# Antibody edits against a helix-turn-helix regulator

The target is a helix-turn-helix transcriptional regulator from Candidatus Fermentithermobacillaceae bacterium.

Target sequence: MNRFSPSRLRTALQKSGMNQAELAGKMGVSRAALSRILRGLRSPNSRFIAALKRGFPNLPMEYFFEIRPPKEERPGRK

Starting antibody Fv, numbered sequentially along each chain: VH: QVQLQQSGAELMKPGASVKISCKSTGYSLTDFLMEWIKQRPGHGLEWIGEIIPKNGNTNYNEKFKGKATFTADTSSNTAYMQLSSLTFEDSAVYYCARNGPGIPLFFIDYWGQGTSVTVSS VL: DIVMTQSPSSLSASLGGRVTITCKASQDLSVVVGWYQHRPGKGPRLLIHYVSRLEPGIPSRFSGGGSGRDYSFNISNLEPEDIATYYCLQRDLTSTFGGGTKLEIK

In silico complex, binder last:
Amino acid sequence: MNRFSPSRLRTALQKSGMNQAELAGKMGVSRAALSRILRGLRSPNSRFIAALKRGFPNLPMEYFFEIRPPKEERPGRK
Amino acid sequence: QVQLQQSGAELMKPGASVKISCKSTGYSLTDFLMEWIKQRPGHGLEWIGEIIPKNGNTNYNEKFKGKATFTADTSSNTAYMQLSSLTFEDSAVYYCARNGPGIPLFFIDYWGQGTSVTVSS
Amino acid sequence: DIVMTQSPSSLSASLGGRVTITCKASQDLSVVVGWYQHRPGKGPRLLIHYVSRLEPGIPSRFSGGGSGRDYSFNISNLEPEDIATYYCLQRDLTSTFGGGTKLEIK
Repeated sequence: MNRFSPSRLRTALQKSGMNQAELAGKMGVSRAALSRILRGLRSPNSRFIAALKRGFPNLPMEYFFEIRPPKEERPGRK
Repeated sequence: QVQLQQSGAELMKPGASVKISCKSTGYSLTDFLMEWIKQRPGHGLEWIGEIIPKNGNTNYNEKFKGKATFTADTSSNTAYMQLSSLTFEDSAVYYCARNGPGIPLFFIDYWGQGTSVTVSS
Repeated sequence: DIVMTQSPSSLSASLGGRVTITCKASQDLSVVVGWYQHRPGKGPRLLIHYVSRLEPGIPSRFSGGGSGRDYSFNISNLEPEDIATYYCLQRDLTSTFGGGTKLEIK
């Protein structure tokens, strides 16, 4: 099972040269929602995942999801 | 036409520093990342790190922290890499290379011609 | 840091033949894995991006695949212009090239 990776979103943001406000604007999401998802405090919903295409049109969605590690998987905690 | 023009070959002594330039033409430096790559004779390619010219932020391969320093001058469309405290292991061809169109794209599309640095006593 | 162990370091094959080059990562990777061709006297060029997607203008005789830690690259119907050194590259916050594979055509 693939899991959304806040760390990969943080890496993409860092390499883009955008700050959080710029990315939130480009995605059409609130800064607060983006901040919580970046910190791993909230799982993204389907609208947020679709908005990632606006923020990063040149990245495949698979980039943002980890292949589940066999021994280090942490189920369900948000 | 996109081109990355690097400065010429350098013959250096151990302990010195060298600064390599990479002038970009055909695009704006602030729209792309600049990668720096090392190739020693008989060895493959080794990623040194990158600079984000839009904001000046850098990411270094841990092996090259303290060895390489990247800067960018957006007004002259030129990126720079300085290598400090040169040793014989720093003898190599050094490439600048552009990360592909649109940020962030994680693939390299254009390369400079390379700059040969030779460290000898 | 992520290590990319590329095999073989060199190989020789016949025109019209097929070769396979592999890269094994020290940890599971994202889809940001590509394959580059470096011909003598030219800068490297991107052939395969996102593991298996051909760059525009690259012939379909080049292909790539893999997941997790194990990645492969294939050339079929070998042509003389395929003489080059080939590299895998993983990219995330940091980047790592494989050691390279020097291809000769006999």

All structures and binding changes here come from computation, and none has been observed experimentally.

## CDR-H3 and the light chain around target K15 and Y63

The first mutant pairs heavy-chain I103T with light-chain R91I. The isoleucine rests on target S16, and the arginine lies near target K15. Introduced together, the edits improve predicted affinity, and this mutant becomes the incumbent. The threonine still meets S16, the new isoleucine only grazes K15, and light-chain S30 gains hydrogen bonds to target R8 and the E62 backbone. Removing a positive charge beside a lysine plausibly helps, though neither edit is tested alone.

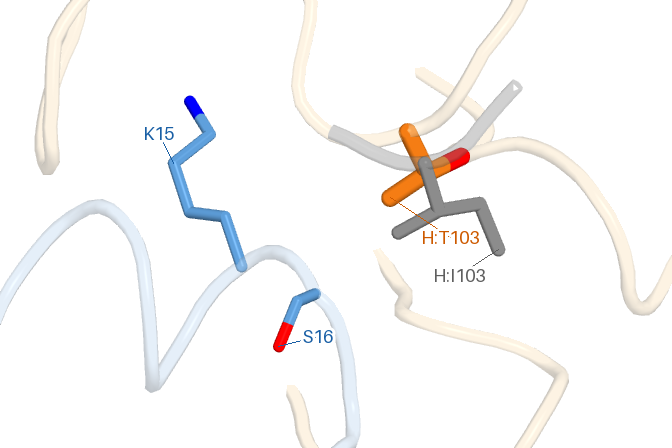
Heavy-chain I103T near target K15 and S16, with the old side chain gray, the new one orange and target residues blue. These views use one predicted model apiece and draw its polar contacts as dashes; the discussion ignores those that don't recur across predictions.

Next come heavy-chain N99G and light-chain D92N. The asparagine grazes target K15, while the aspartate hydrogen-bonds to K15 through its backbone and also bonds to and lies against target Y63. Think of this pair as a predicted downgrade to binding. The glycine makes no steady contact, and light-chain N92 keeps only the backbone bond. Losing Y63 may matter, as may heavy-chain P104 leaving target A12, K15 and S16.

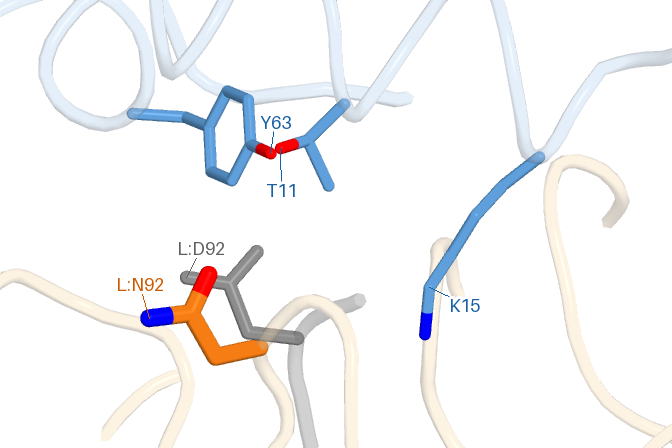
Light-chain D92N with target T11, K15 and Y63.

Light-chain V32L lengthens a side chain resting on target Y63. For this edit, predicted binding is steady, so the incumbent stays. The leucine keeps that contact, and light-chain S30 settles against target R8 and Y63, perhaps offsetting contacts lost by heavy-chain P104.

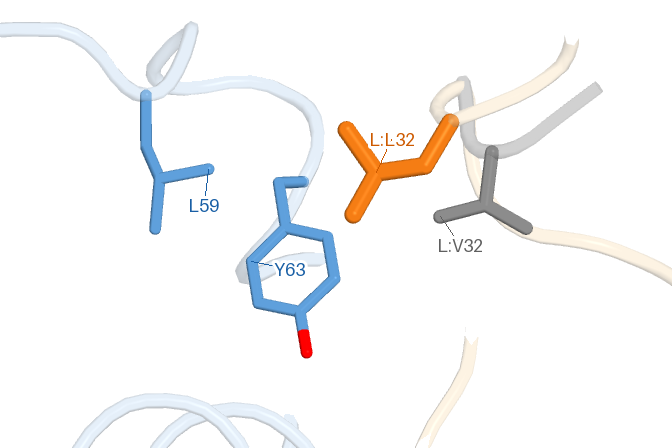
Light-chain V32L with target L59 and Y63.

## CDR-H2 and CDR-L3 along target T11 to G17

Heavy-chain N55D and light-chain L93G replace an asparagine skimming target G17 and a leucine lying against target T11. The modelled affinity they confer trails the incumbent's by a wide margin. The aspartate only brushes target Q14 and G17. The glycine makes a backbone hydrogen bond to target K15 but has no side chain to cover T11, a possible source of the loss.

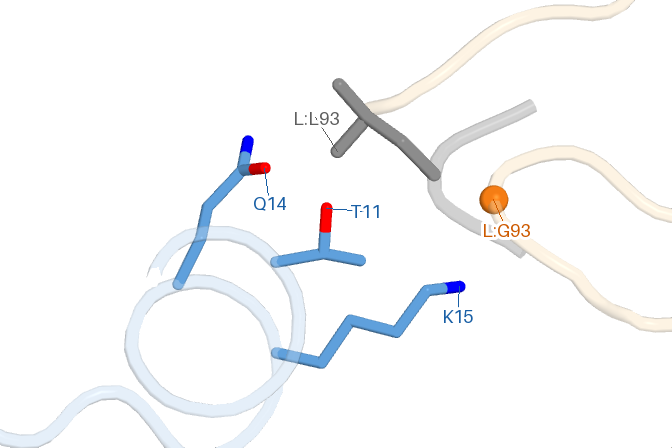
Light-chain L93G with target T11, Q14 and K15.

The binder is next altered by heavy-chain K54M, at a contact with target G17, and light-chain L93N, at the T11 contact. Its predicted grip is loosened. The methionine still meets G17, while the asparagine trades T11 for a backbone bond to target K15. Both light-chain L93 replacements also coincide with heavy-chain N59 losing its hydrogen bond to target Q14. The leucine therefore seems useful, although the partner edits could contribute.

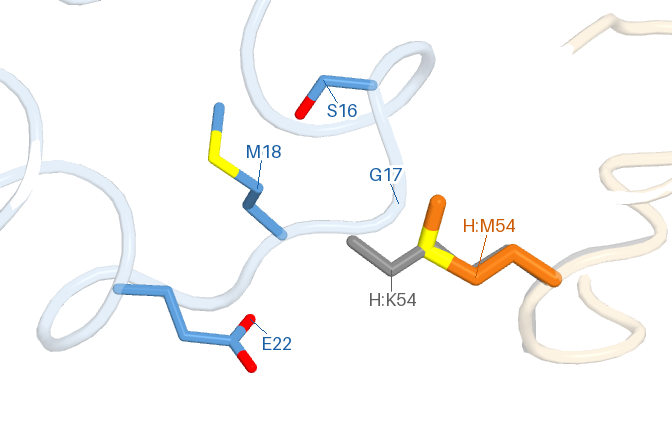
Heavy-chain K54M with target S16, G17, M18 and E22.

## The K15, L59 and Y63 patch and its edges

Heavy-chain F106E replaces a ring nestled against target K15, L59 and Y63, and light-chain I91W enlarges a residue grazing K15. Introduced into the binder, they severely compromise predicted affinity. The glutamate merely brushes target N58, and the tryptophan gains no firmer hold on K15. A carboxylate probably suits this largely nonpolar patch poorly.

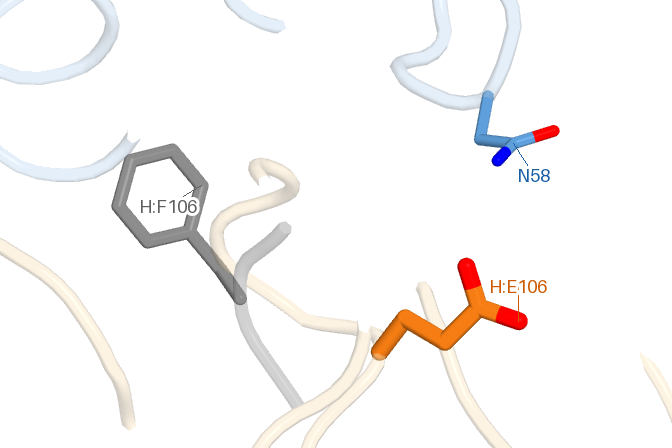
Heavy-chain F106E near target N58, with the old binder laid onto the new pose.

Heavy-chain I52H and light-chain V32Q put polar residues where aliphatic ones touch target K15 and Y63, respectively. Think of them as neutral for modelled binding. The histidine hydrogen-bonds to the target S16 backbone and lies against S16 and G17, and the glutamine still rests on Y63. The new bond may only compensate for what is given up, including heavy-chain K54's contact with G17.

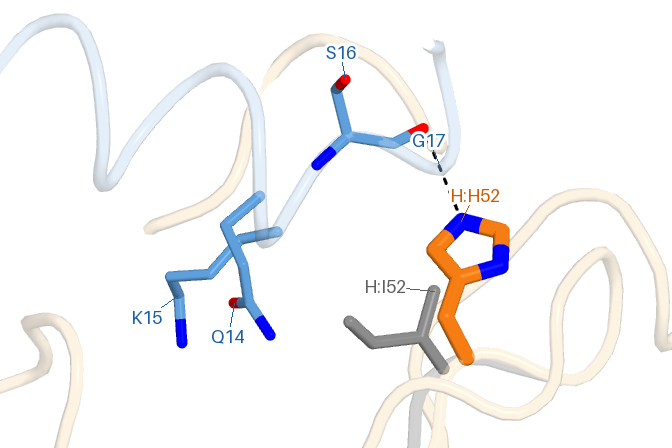
Heavy-chain I52H with target Q14, K15, S16 and G17.

Light-chain I91Y and D92S change the isoleucine grazing target K15 and the aspartate bonded to K15 and Y63. For this pair, computed binding is lower. The tyrosine finds no steady contact, and the serine retains only the backbone bond to K15. As in the earlier mutant containing light-chain D92N, the Y63 bond and several heavy-chain P104 contacts disappear, so the cause may be shared.

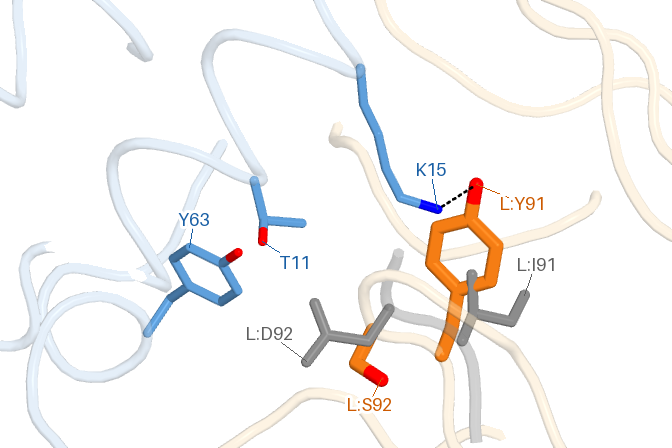
Light-chain D92S and I91Y with target T11, K15 and Y63.

## The light chain along target L59 to E66

Light-chain Y50F removes the hydroxyl from a ring lying on target P60. The predicted affinity it confers about equals the incumbent's. Phenylalanine keeps the proline contact, suggesting that the ring is sufficient here.

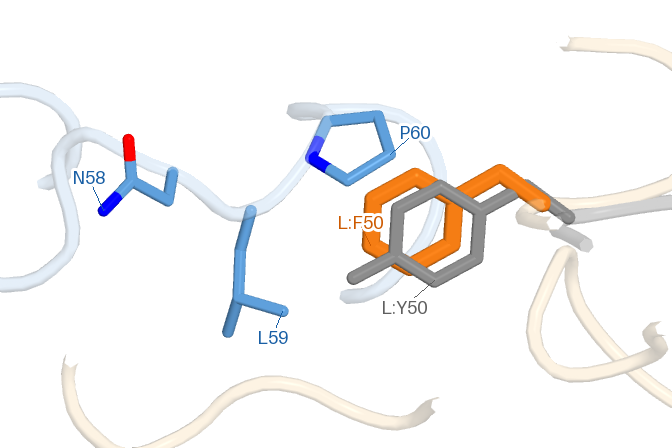
Light-chain Y50F with target N58, L59 and P60.

Heavy-chain L105T and light-chain L29F alter leucines that rest on target N58 and skim target R8, respectively. The binder's modelled grip is kept much as it was. The threonine only grazes target N58 and L59, the phenylalanine reaches target E66, and light-chain S30 loses its bond to R8. Gains and losses may cancel.

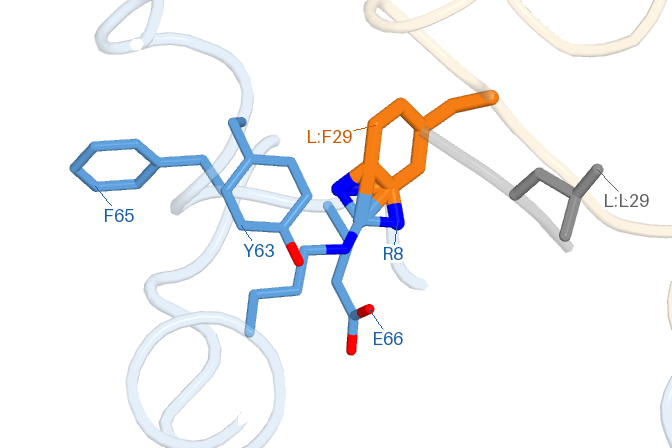
Light-chain L29F with target R8, Y63, F65 and E66.

Heavy-chain N99G and light-chain V32L now appear together, replacing the asparagine grazing target K15 and the valine on target Y63. Introduced into the binder, they improve predicted affinity, and both are carried forward in a new incumbent. The glycine has no steady contact, but the leucine now spans target L59 and Y63. Since the leucine alone is neutral, the glycine seems to help in this setting, perhaps by letting CDR-H3 resettle. Heavy-chain P104 again leaves target A12, K15 and S16, so that loss is unlikely to explain the earlier declines by itself.

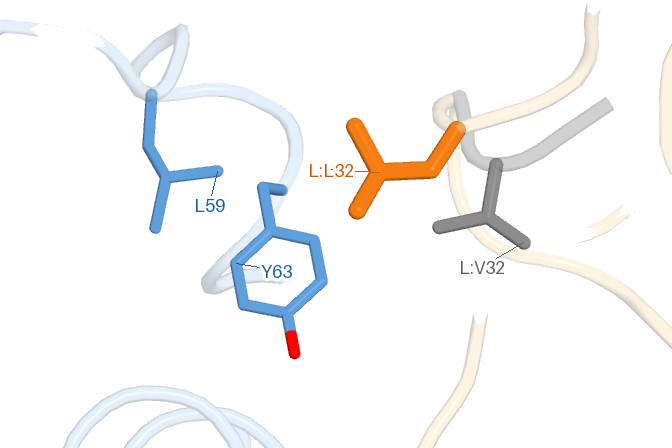
Light-chain V32L with target L59 and Y63.

## Side chains surrounding target K15

Heavy-chain L33D and F106M replace residues lying against target K15 and L59, respectively. Think of this mutant as a large predicted downgrade. The aspartate only brushes K15, forming no salt bridge, and the methionine shifts to target N58. Both replacements of heavy-chain F106 lose L59, which suggests that the ring matters, though neither is isolated.

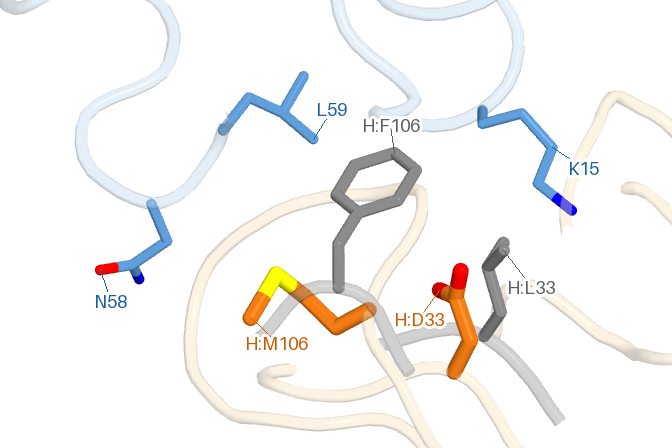
Heavy-chain F106M and L33D with target K15, N58 and L59.

Heavy-chain I52V shortens a residue touching target Q14 and K15, and light-chain I91A shortens one grazing K15. For these edits, predicted binding is far lower. The valine only skims target Q14 and G17, and the alanine has no steady contact. Heavy-chain F106 gains contacts, but the smaller side chains may leave the lysine's surroundings underfilled.

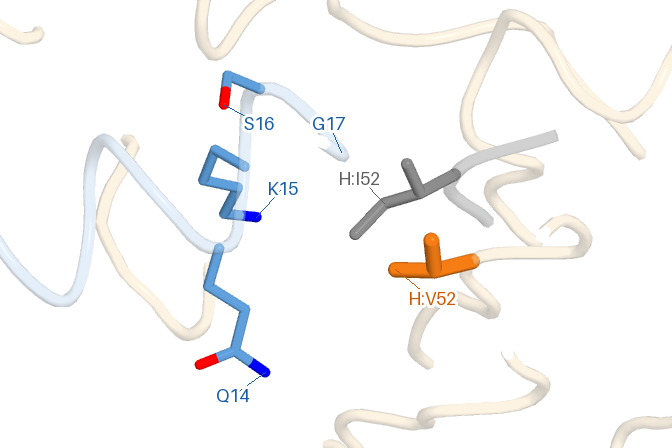
Heavy-chain I52V with target Q14, K15, S16 and G17.

Light-chain D92N returns alone, at a residue whose only steady contact in this incumbent is its backbone bond to target K15. The computed affinity it confers roughly equals the incumbent's, and the aspartate stays. The bond survives, as expected of a main-chain interaction. With no Y63 bond left to lose, the charge appears dispensable here.

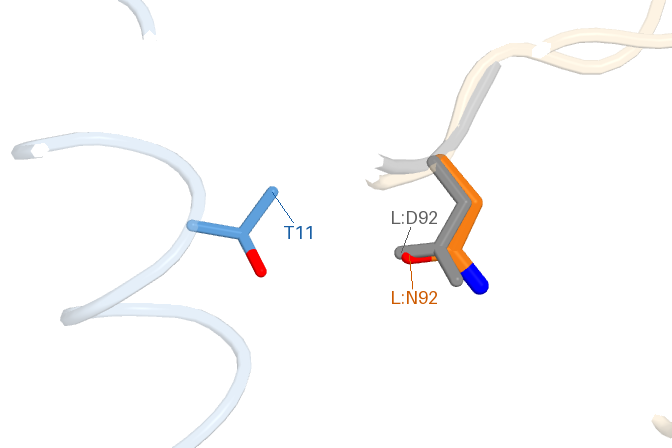
Light-chain D92N near target T11.

## The rim at target R8, G17 and N58

The binder is altered by heavy-chain G102Q, at a glycine grazing target N58, and light-chain S30V, at a serine against target R8 and Y63. Its predicted grip is greatly loosened. The glutamine gains a backbone hydrogen bond to N58, while the valine keeps R8 but loses Y63. So small a change in contacts hardly explains the drop; restricting a flexible glycine is one possibility.

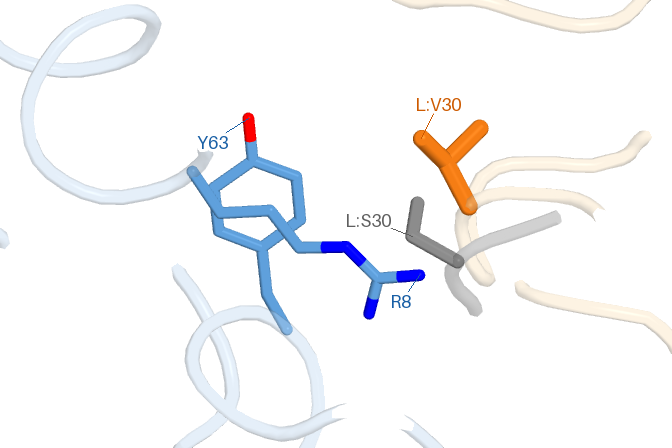
Light-chain S30V with target R8 and Y63.

Heavy-chain N55Y and P104T replace the asparagine skimming target G17 and a proline now without steady target contact. Introduced together, they sharply compromise modelled affinity. The tyrosine rests on G17 and hydrogen-bonds to target E22, and the threonine makes no steady contact. Meanwhile heavy-chain I52 loses target Q14, heavy-chain K54 loses G17, and light-chain L93 loses target T11. The tyrosine may crowd its neighbours, or the proline may be needed to shape CDR-H3.

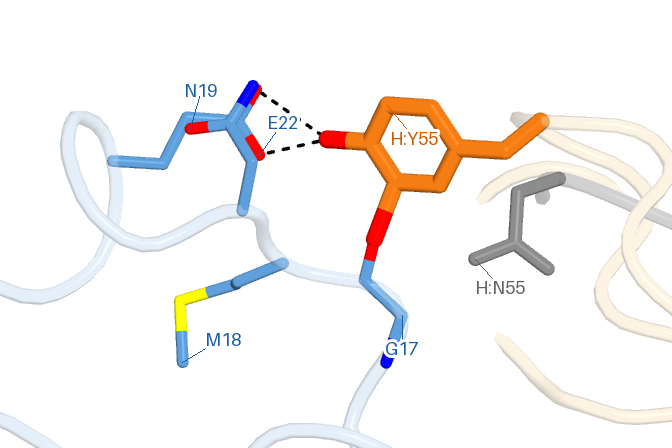
Heavy-chain N55Y with target G17, M18, N19 and E22.

Heavy-chain P101L replaces a proline that brushes target S16 and N58. Think of it as a predicted upgrade to binding, and it joins the incumbent. The leucine only grazes target K15, S16 and N58. Light-chain V31 gains target P60, but heavy-chain L33, I52 and F106 each lose a contact. The contacts do not explain the gain, which might come from a change in loop shape.

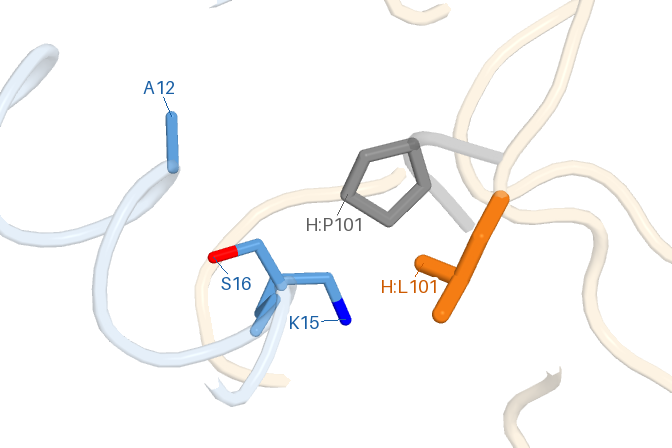
Heavy-chain P101L with target A12, K15 and S16.

## What the target wants

The best design carries heavy-chain N99G, P101L and I103T with light-chain V32L and R91I. It is predicted to bind far better than the start, with a confidently modelled interface.

Its sequence: VH: QVQLQQSGAELMKPGASVKISCKSTGYSLTDFLMEWIKQRPGHGLEWIGEIIPKNGNTNYNEKFKGKATFTADTSSNTAYMQLSSLTFEDSAVYYCARGGLGTPLFFIDYWGQGTSVTVSS VL: DIVMTQSPSSLSASLGGRVTITCKASQDLSVLVGWYQHRPGKGPRLLIHYVSRLEPGIPSRFSGGGSGRDYSFNISNLEPEDIATYYCLQIDLTSTFGGGTKLEIK

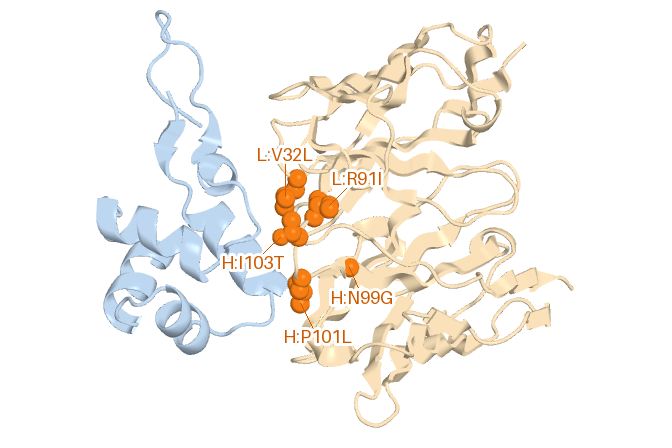
The whole final complex, with the target pale blue, the binder pale orange and side chains that differ from the start as orange spheres.

The predictions favor enclosing target K15 with a salt bridge from heavy-chain E50, a backbone hydrogen bond from light-chain position 92, and bulky side chains at heavy-chain I52 and F106. Light-chain position 91 seems best served by a medium-sized, uncharged residue.

Along target L59, P60 and Y63, they favor nonpolar cover from light-chain V31 and L32 and a ring at light-chain position 50. Light-chain S30 supplies a small polar residue beside target R8, and light-chain L93 covers target T11 and Q14. At the edges, heavy-chain K54 pairs with target E22, while heavy-chain G102, T103 and L105 meet target N58. Glycine at heavy-chain 99 and leucine at heavy-chain 101 may help through loop shape.

The predictions argue against a positive charge beside target K15, shrinking its neighbours, and replacing heavy-chain F106 or light-chain L93, although these cautions all rest on paired edits. An added hydrogen bond is not enough to justify an edit, since several mutants gain one and still lose predicted affinity.